Biochemist: The target is a DUF4124 domain-containing protein from Hahella sp. CCB-MM4: MLLLAVVTARADIYKCVDGDRTLYSDEPCGEQSQKIELLPPPDTTGQNKLSTDEMKTLSETLSQDRKIDSLNREIRDQRFLLEQLSANYESDRLQLEKALEEHLRGANSKIWYHHTYSQEAYRDRKRRLEEDIRQLYFEYWAERRLIQERLESLERTLSESK

The starting nanobody, numbered sequentially, is: QVQLQESGGGLVQPGGSLRLSCAASGRIFSIDAMSWFRQAPGKEREFVAVAPGLGGKTFYADSVQGRFTVSRDDAKNTVYLQMNSLKPEDTAVYYCAIGRRFSLLREPPYWGQGTQVTVSA

Predicted structure:
Amino acid sequence: MLLLAVVTARADIYKCVDGDRTLYSDEPCGEQSQKIELLPPPDTTGQNKLSTDEMKTLSETLSQDRKIDSLNREIRDQRFLLEQLSANYESDRLQLEKALEEHLRGANSKIWYHHTYSQEAYRDRKRRLEEDIRQLYFEYWAERRLIQERLESLERTLSESK
Amino acid sequence: QVQLQESGGGLVQPGGSLRLSCAASGRIFSIDAMSWFRQAPGKEREFVAVAPGLGGKTFYADSVQGRFTVSRDDAKNTVYLQMNSLKPEDTAVYYCAIGRRFSLLREPPYWGQGTQVTVSA
């Protein structure tokens, strides 16, 4: 708390679009002006205005930074989705494998034959559990591949943007 | 892709019974939960009942506990809602839903189109 907040960047900068031109100004320039918060450099010479070339460069830098930030956010989101997909698959697979194991164990018990299951019903449930395990595997790897392809595309686009 | 179609709705007197069905087309897994929701006019959709996968224990909203029974027939990919002792407050569009935790490429859960249940004197 003894480190006082540095009084910085009090100037507001606005992005202004006029037809095909994008300009930055310290004053609002219309209904579509967009406020941008920047830290100005220290004023050492009384220079407070940017040239047209400096304004164009600033505009392009800010636009590029927003694109890079958007790409980084989507990459993080896709990596999180991949992690969730893997965890959900593992949980679902374990539930199905446990159900199959319990079903097979029950078939070796007199209780199984006394509880109204026919041999056909036993085979039908076994087959369905096995089919579910197989289909869950294919669905998972197909979805994983799609997310990985999206990640590769995003990472390529990010590299090309730097 | 999974598509759901509800049926069995209609007009019934208070104290009456209805049995709703929801048939699913497409792949349903043994671990999928099959659920019922309802939406009364001017209200948000609310949970009614769920039949969890793998023969798990059913659960009900407090307002329907003891009156409604959910069941499923996995061989037919169908979930049922037996509604007994119906009250005017049960008047709603009833929706079935099927879902897991998740395929991230699908909107979970899958929803049906709904069937109207009207309970009036």

How does it sit?

Structural biologist: Against the target's helices. CDR1 lies by the target's Asp132 and Leu136, CDR2 by Gln95 and Ala99, and CDR3 offers arginines to Asp92 and Glu139. All structures and outcomes here are computed, plausible but unverified by measurement.

Biochemist: The first step is Phe29Ser in CDR1, where phenylalanine rests against the target's Asp132, Gln135 and Leu136. Is predicted binding better, worse or the same?

Structural biologist: Worse, with no reliable placement of the binder. Serine is probably too small and polar to cover that patch.

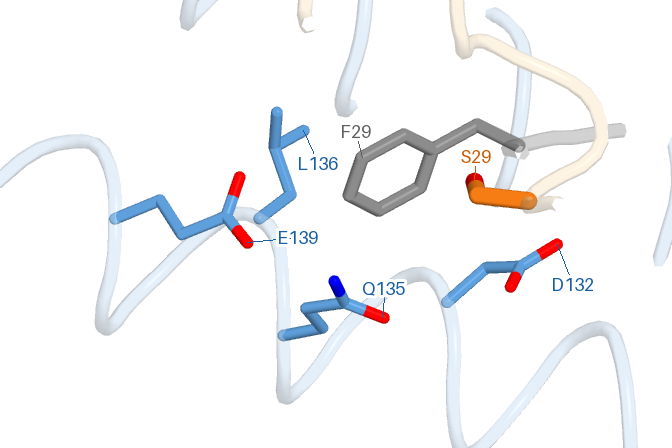
Phe29Ser near the target's Asp132, Gln135 and Leu136, with the old side chain gray, the new orange and target residues blue. In every panel, a dashed line is a polar contact in that particular model; some don't hold up in repeat predictions, and the text doesn't count them.

Biochemist: Arg27 forms a salt bridge with the target's Asp132 and touches Gln135; CDR2's Leu54 meets Gln95 and Ala99. What would you anticipate from Arg27Gly with Leu54Ile?

Structural biologist: A predicted decline, and the pose is uncertain. Either the missing charge or isoleucine's different branching could be responsible.

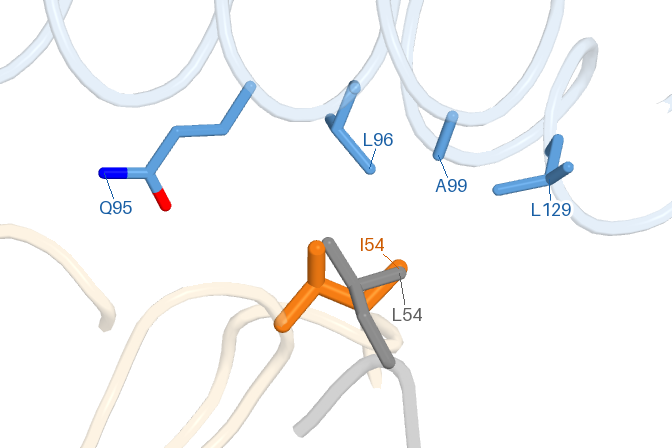
Leu54Ile near the target's Gln95, Leu96 and Ala99.

Biochemist: What happens with Ile31Asn and Leu54Tyr? CDR1's Ile31 lies against the target's Asp92 and Leu96.

Structural biologist: Modelled binding weakens, again without a dependable pose. Asparagine may suit Leu96 poorly, or tyrosine may be too bulky.

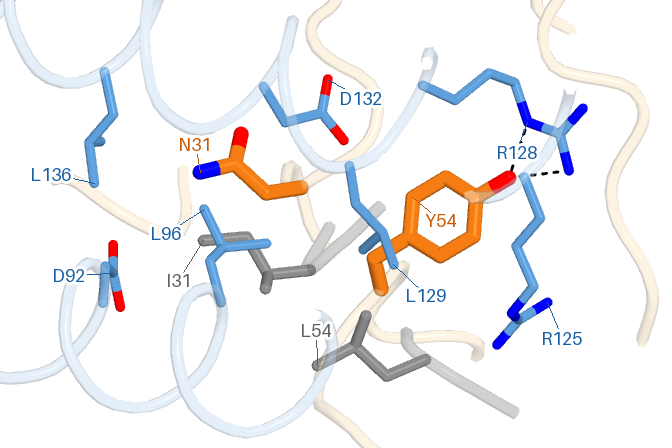
Leu54Tyr and Ile31Asn near the target's Asp92, Leu96 and Leu129.

Biochemist: Take Phe29Leu with Phe102Val in CDR3, where phenylalanine only grazes the target's Leu85 and Asn88. Enhancing, neutral or detrimental?

Structural biologist: Enhancing, by prediction, so this becomes the current lead. Leu29 keeps its predecessor's partners, and Val102 settles against the target's Leu85 and Leu136. The binder's Arg101 gains contact with Asn88, and Arg106 a salt bridge to Glu143. Smaller hydrophobic residues may seat the loops better, though neither swap can claim the credit alone.

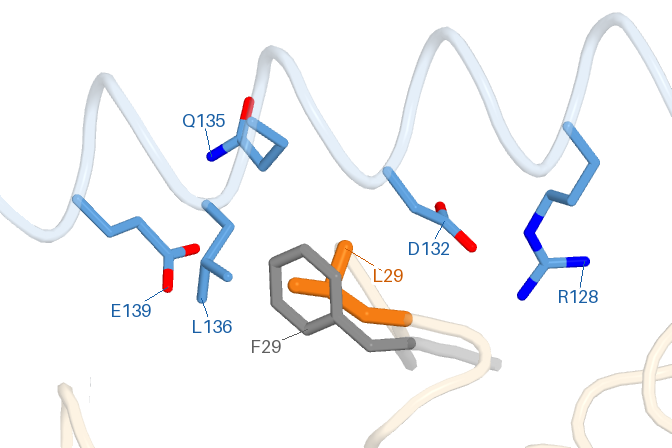
Phe29Leu near the target's Asp132, Gln135 and Leu136.

Biochemist: CDR3's Gly99 has no lasting target contact. Is Gly99Thr better, worse or the same?

Structural biologist: Far better in the prediction, and it is carried forward. Threonine makes no stable contact either, but the binder's Leu104 gains packing with the target's Leu81 and Leu85 and a backbone hydrogen bond to Glu143. Replacing flexible glycine may hold CDR3 in a useful shape.

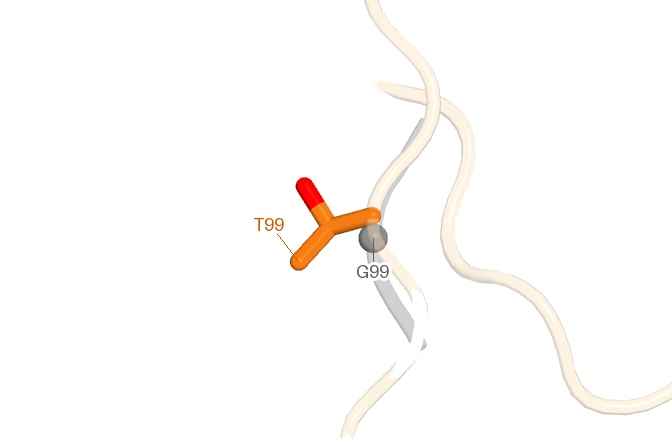
Gly99Thr, with no target residue close enough to draw.

Biochemist: Leu104 also touches the target's Gln84, and Arg100 pairs with Glu139. What would you expect from Arg100His with Leu104Val?

Structural biologist: A large predicted decline. Histidine scarcely reaches Glu139, and valine keeps the packing but loses the bond to Glu143. The binder's Arg101 and Val102 also lose contacts. Shorter, mostly uncharged histidine is probably a poor substitute opposite glutamate, though valine may contribute.

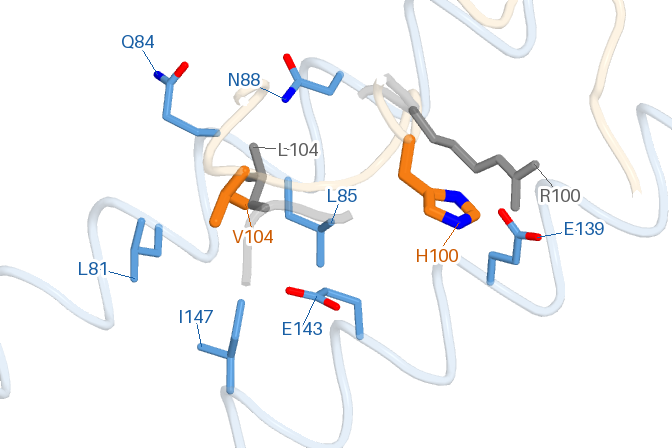
Leu104Val and Arg100His near the target's Leu81, Leu85, Glu139 and Glu143.

Biochemist: Leu29 covers the target's Asp132, Gln135 and Leu136, while Leu54 covers Gln95, Leu96 and Ala99. What happens with Leu29Phe and Leu54Tyr?

Structural biologist: Computed binding gets much weaker, with no trustworthy pose. The starting design accommodates Phe29, and Tyr54 has appeared in a setback before, so I suspect the tyrosine, without proof.

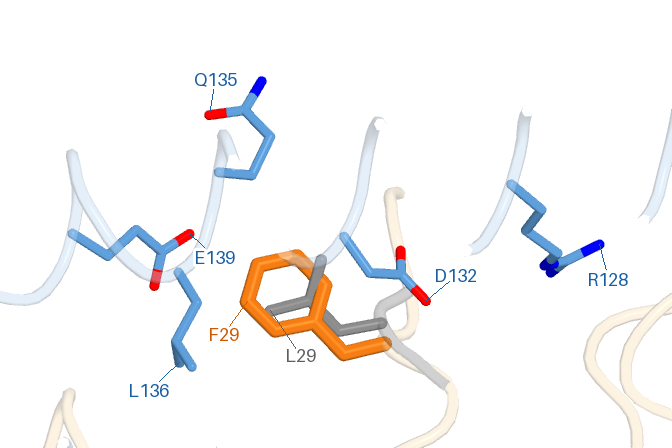
Leu29Phe near the target's Asp132, Gln135 and Leu136.

Biochemist: Arg27 now just rests against the target's Gln135, and Ser30 hydrogen-bonds to Asp132 through backbone and side chain. How would you classify Arg27Lys with Ser30Ile?

Structural biologist: As enhancing in the model, and both join the current lead. Lysine only brushes Gln135, and isoleucine keeps just the backbone bond. The serine hydroxyl seems dispensable, but these contacts don't explain the gain.

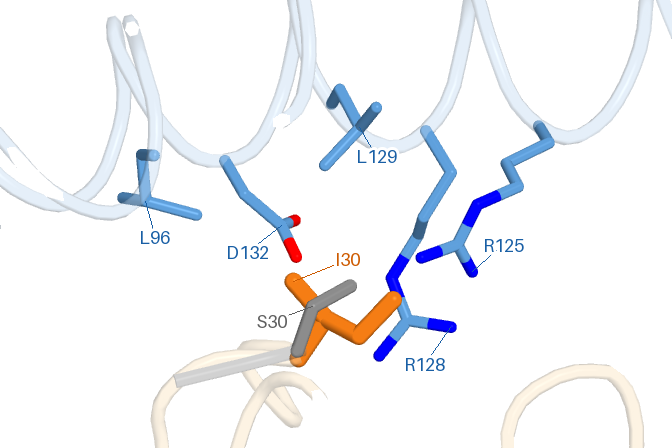
Ser30Ile near the target's Leu96, Arg128, Leu129 and Asp132.

Biochemist: In CDR1, Ile28 bonds to the target's Arg128 through its backbone, and Ala33 has no persistent partner. Is Ile28Val with Ala33Pro better, worse or the same?

Structural biologist: About the same, as predicted, so neither is kept. Valine preserves the bond, which needs no particular side chain, and proline stays out of contact. The binder's Val102 picks up the target's Tyr140 without evident benefit.

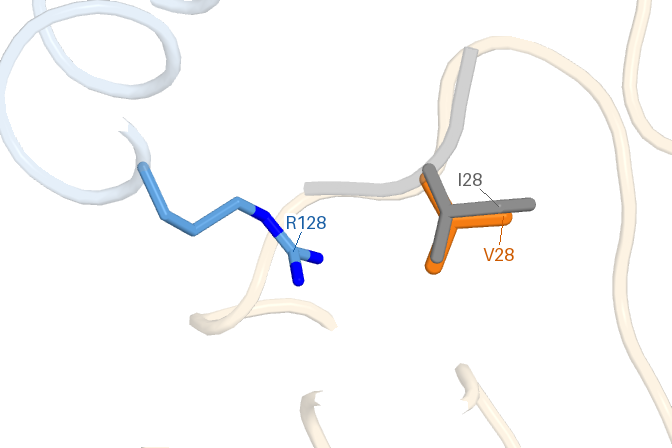
Ile28Val beside the target's Arg128.

Biochemist: CDR3's Leu105 contacts the target's Leu81, Glu143, Leu146 and Ile147, with a backbone bond to Glu143. Arg106 forms salt bridges with Glu139 and Glu143. What do you anticipate from Leu105Pro with Arg106Gly?

Structural biologist: A decline in predicted binding. The pose moves, proline retains only Leu81, and glycine holds nothing. Proline lacks a backbone NH and glycine a charged side chain, so both probably loosen the grip on that acidic patch.

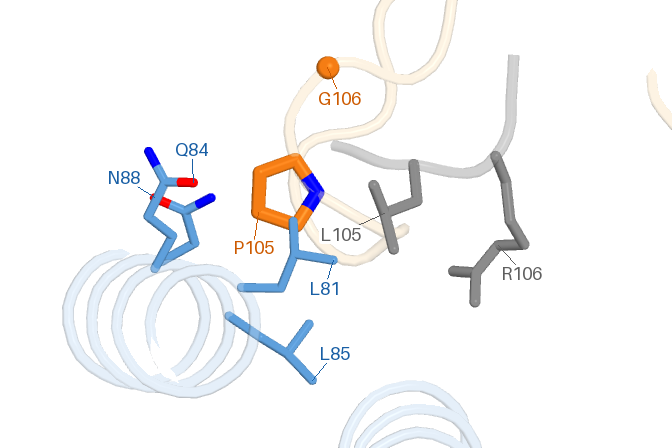
Leu105Pro and Arg106Gly near the target's Leu81, Gln84, Leu85 and Asn88, with the old binder overlaid on the new pose.

Biochemist: What happens with Ala33Pro and Leu104Phe, changing that uninvolved alanine and the leucine against the target's Leu81, Gln84 and Leu85?

Structural biologist: Modelled binding is roughly unchanged, and the current lead stays. The binder shifts, with Phe104 only skimming the target's Asn88 and Pro33 still uninvolved. Arg101 loses its bonds to Asn88, but new packing by the binder's Ile30 and Ile31 may compensate.

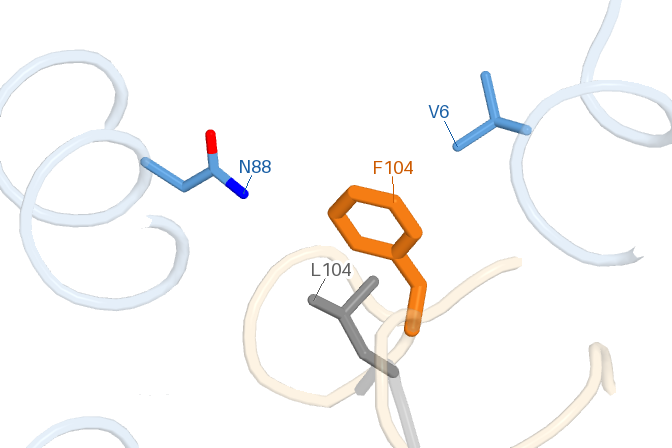
Leu104Phe near the target's Val6 and Asn88, with the old binder overlaid on the new pose.

Biochemist: Arg101 hydrogen-bonds to the target's Asn88 and forms a salt bridge with Asp92; Leu29 covers the Leu136 patch. Is Leu29Ala with Arg101Asn enhancing, neutral or detrimental?

Structural biologist: Strongly detrimental in the prediction, and no convincing pose emerges. Alanine gives up hydrophobic bulk and asparagine gives up charge and reach, probably weakening both loops' hold.

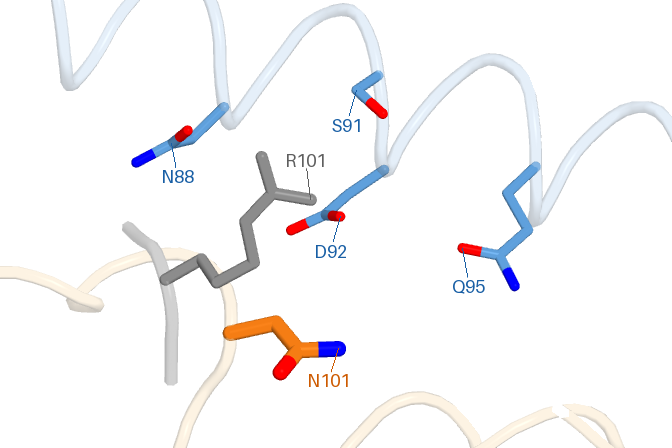
Arg101Asn near the target's Asn88, Ser91, Asp92 and Gln95.

Biochemist: Val102 sits among the target's Leu85, Tyr89 and Leu136, and Arg106 engages Glu139 and Glu143. Is Val102Phe with Arg106Ser better, worse or the same?

Structural biologist: Predicted to be far worse. Phenylalanine keeps those partners and adds Glu139 and Tyr140, but serine makes no lasting contact, and the binder's Arg101 loses its bonds to Asn88. Extra packing apparently cannot replace the salt bridges, and the ring may itself disturb the loop.

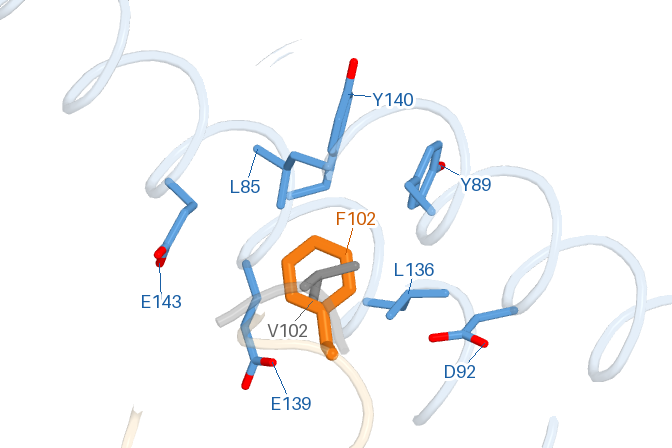
Val102Phe among the target's Leu85, Tyr89, Leu136 and Tyr140.

Biochemist: What would you expect from Arg100His with Leu104Ile, altering the salt bridge to the target's Glu139 and the packing around Leu85?

Structural biologist: A computed decline. In a shifted pose, histidine hydrogen-bonds to Glu139, isoleucine hardly reaches Asn88, and the binder's Arg101 lets go of Asn88. A hydrogen bond may be worth less here than a charge pair, though both swaps could matter.

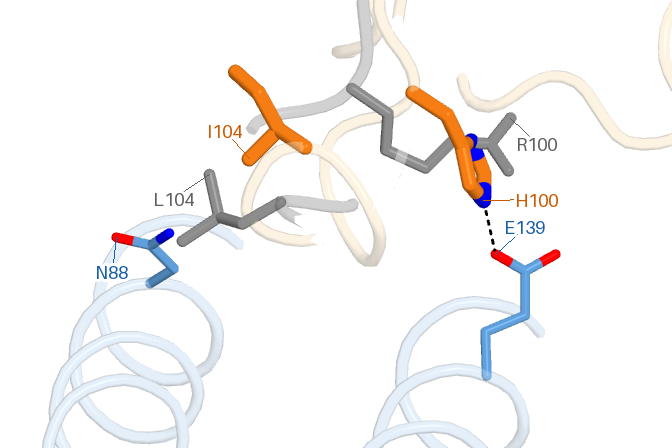
Leu104Ile and Arg100His near the target's Asn88 and Glu139, with the old binder overlaid on the new pose.

Biochemist: And what happens with Arg101Trp and Leu104Phe, replacing the partners of the target's Asn88 and Asp92, and of Leu81, Gln84 and Leu85?

Structural biologist: Predicted binding gets much weaker. The binder moves, tryptophan merely leans on Asn88, Phe104 loses steady contact, and Leu105 leaves Glu143. Since Phe104 was tolerated alongside Pro33, losing Arg101 is the likelier cause.

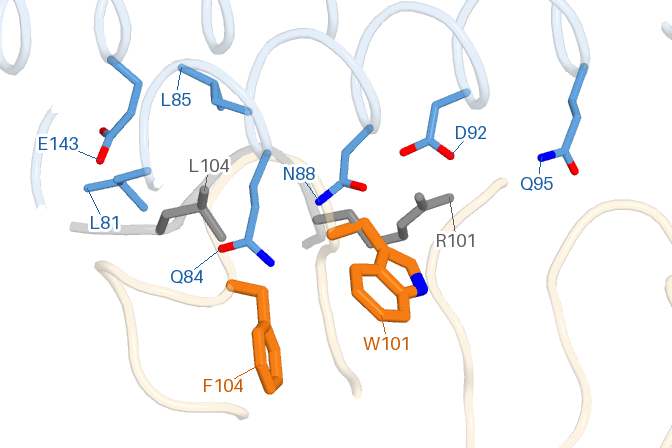
Arg101Trp and Leu104Phe near the target's Leu85, Asn88 and Asp92.

Biochemist: Which design comes out best overall?

Structural biologist: The one carrying Arg27Lys, Phe29Leu, Ser30Ile, Gly99Thr and Phe102Val. It is predicted to bind far better than the start, with moderate confidence in its interface: QVQLQESGGGLVQPGGSLRLSCAASGKILIIDAMSWFRQAPGKEREFVAVAPGLGGKTFYADSVQGRFTVSRDDAKNTVYLQMNSLKPEDTAVYYCAITRRVSLLREPPYWGQGTQVTVSA

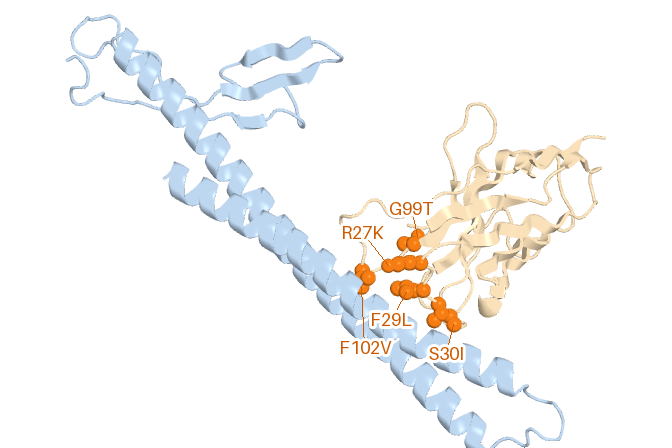
The final complex, with the target pale blue, the binder pale orange and side chains that differ from the start as orange spheres.

Biochemist: So what does this target want from a binder?

Structural biologist: The predictions favor arginines at binder positions 100, 101 and 106, facing the target's Asp92, Glu139 and Glu143. Around them they favor aliphatic side chains: Leu29 and Val102 by the target's Leu136, Ile31 and Leu54 by Leu96, and Leu104 and Leu105 by Leu81. Positions 28 and 30 bond through their backbones, and threonine at 99 seems to help by shaping CDR3.

They argue against serine or alanine at 29, tyrosine at 54, proline at 105 and giving up any of those arginines. Apart from Phe29Ser, those warnings rest on paired swaps, so individual blame remains an inference.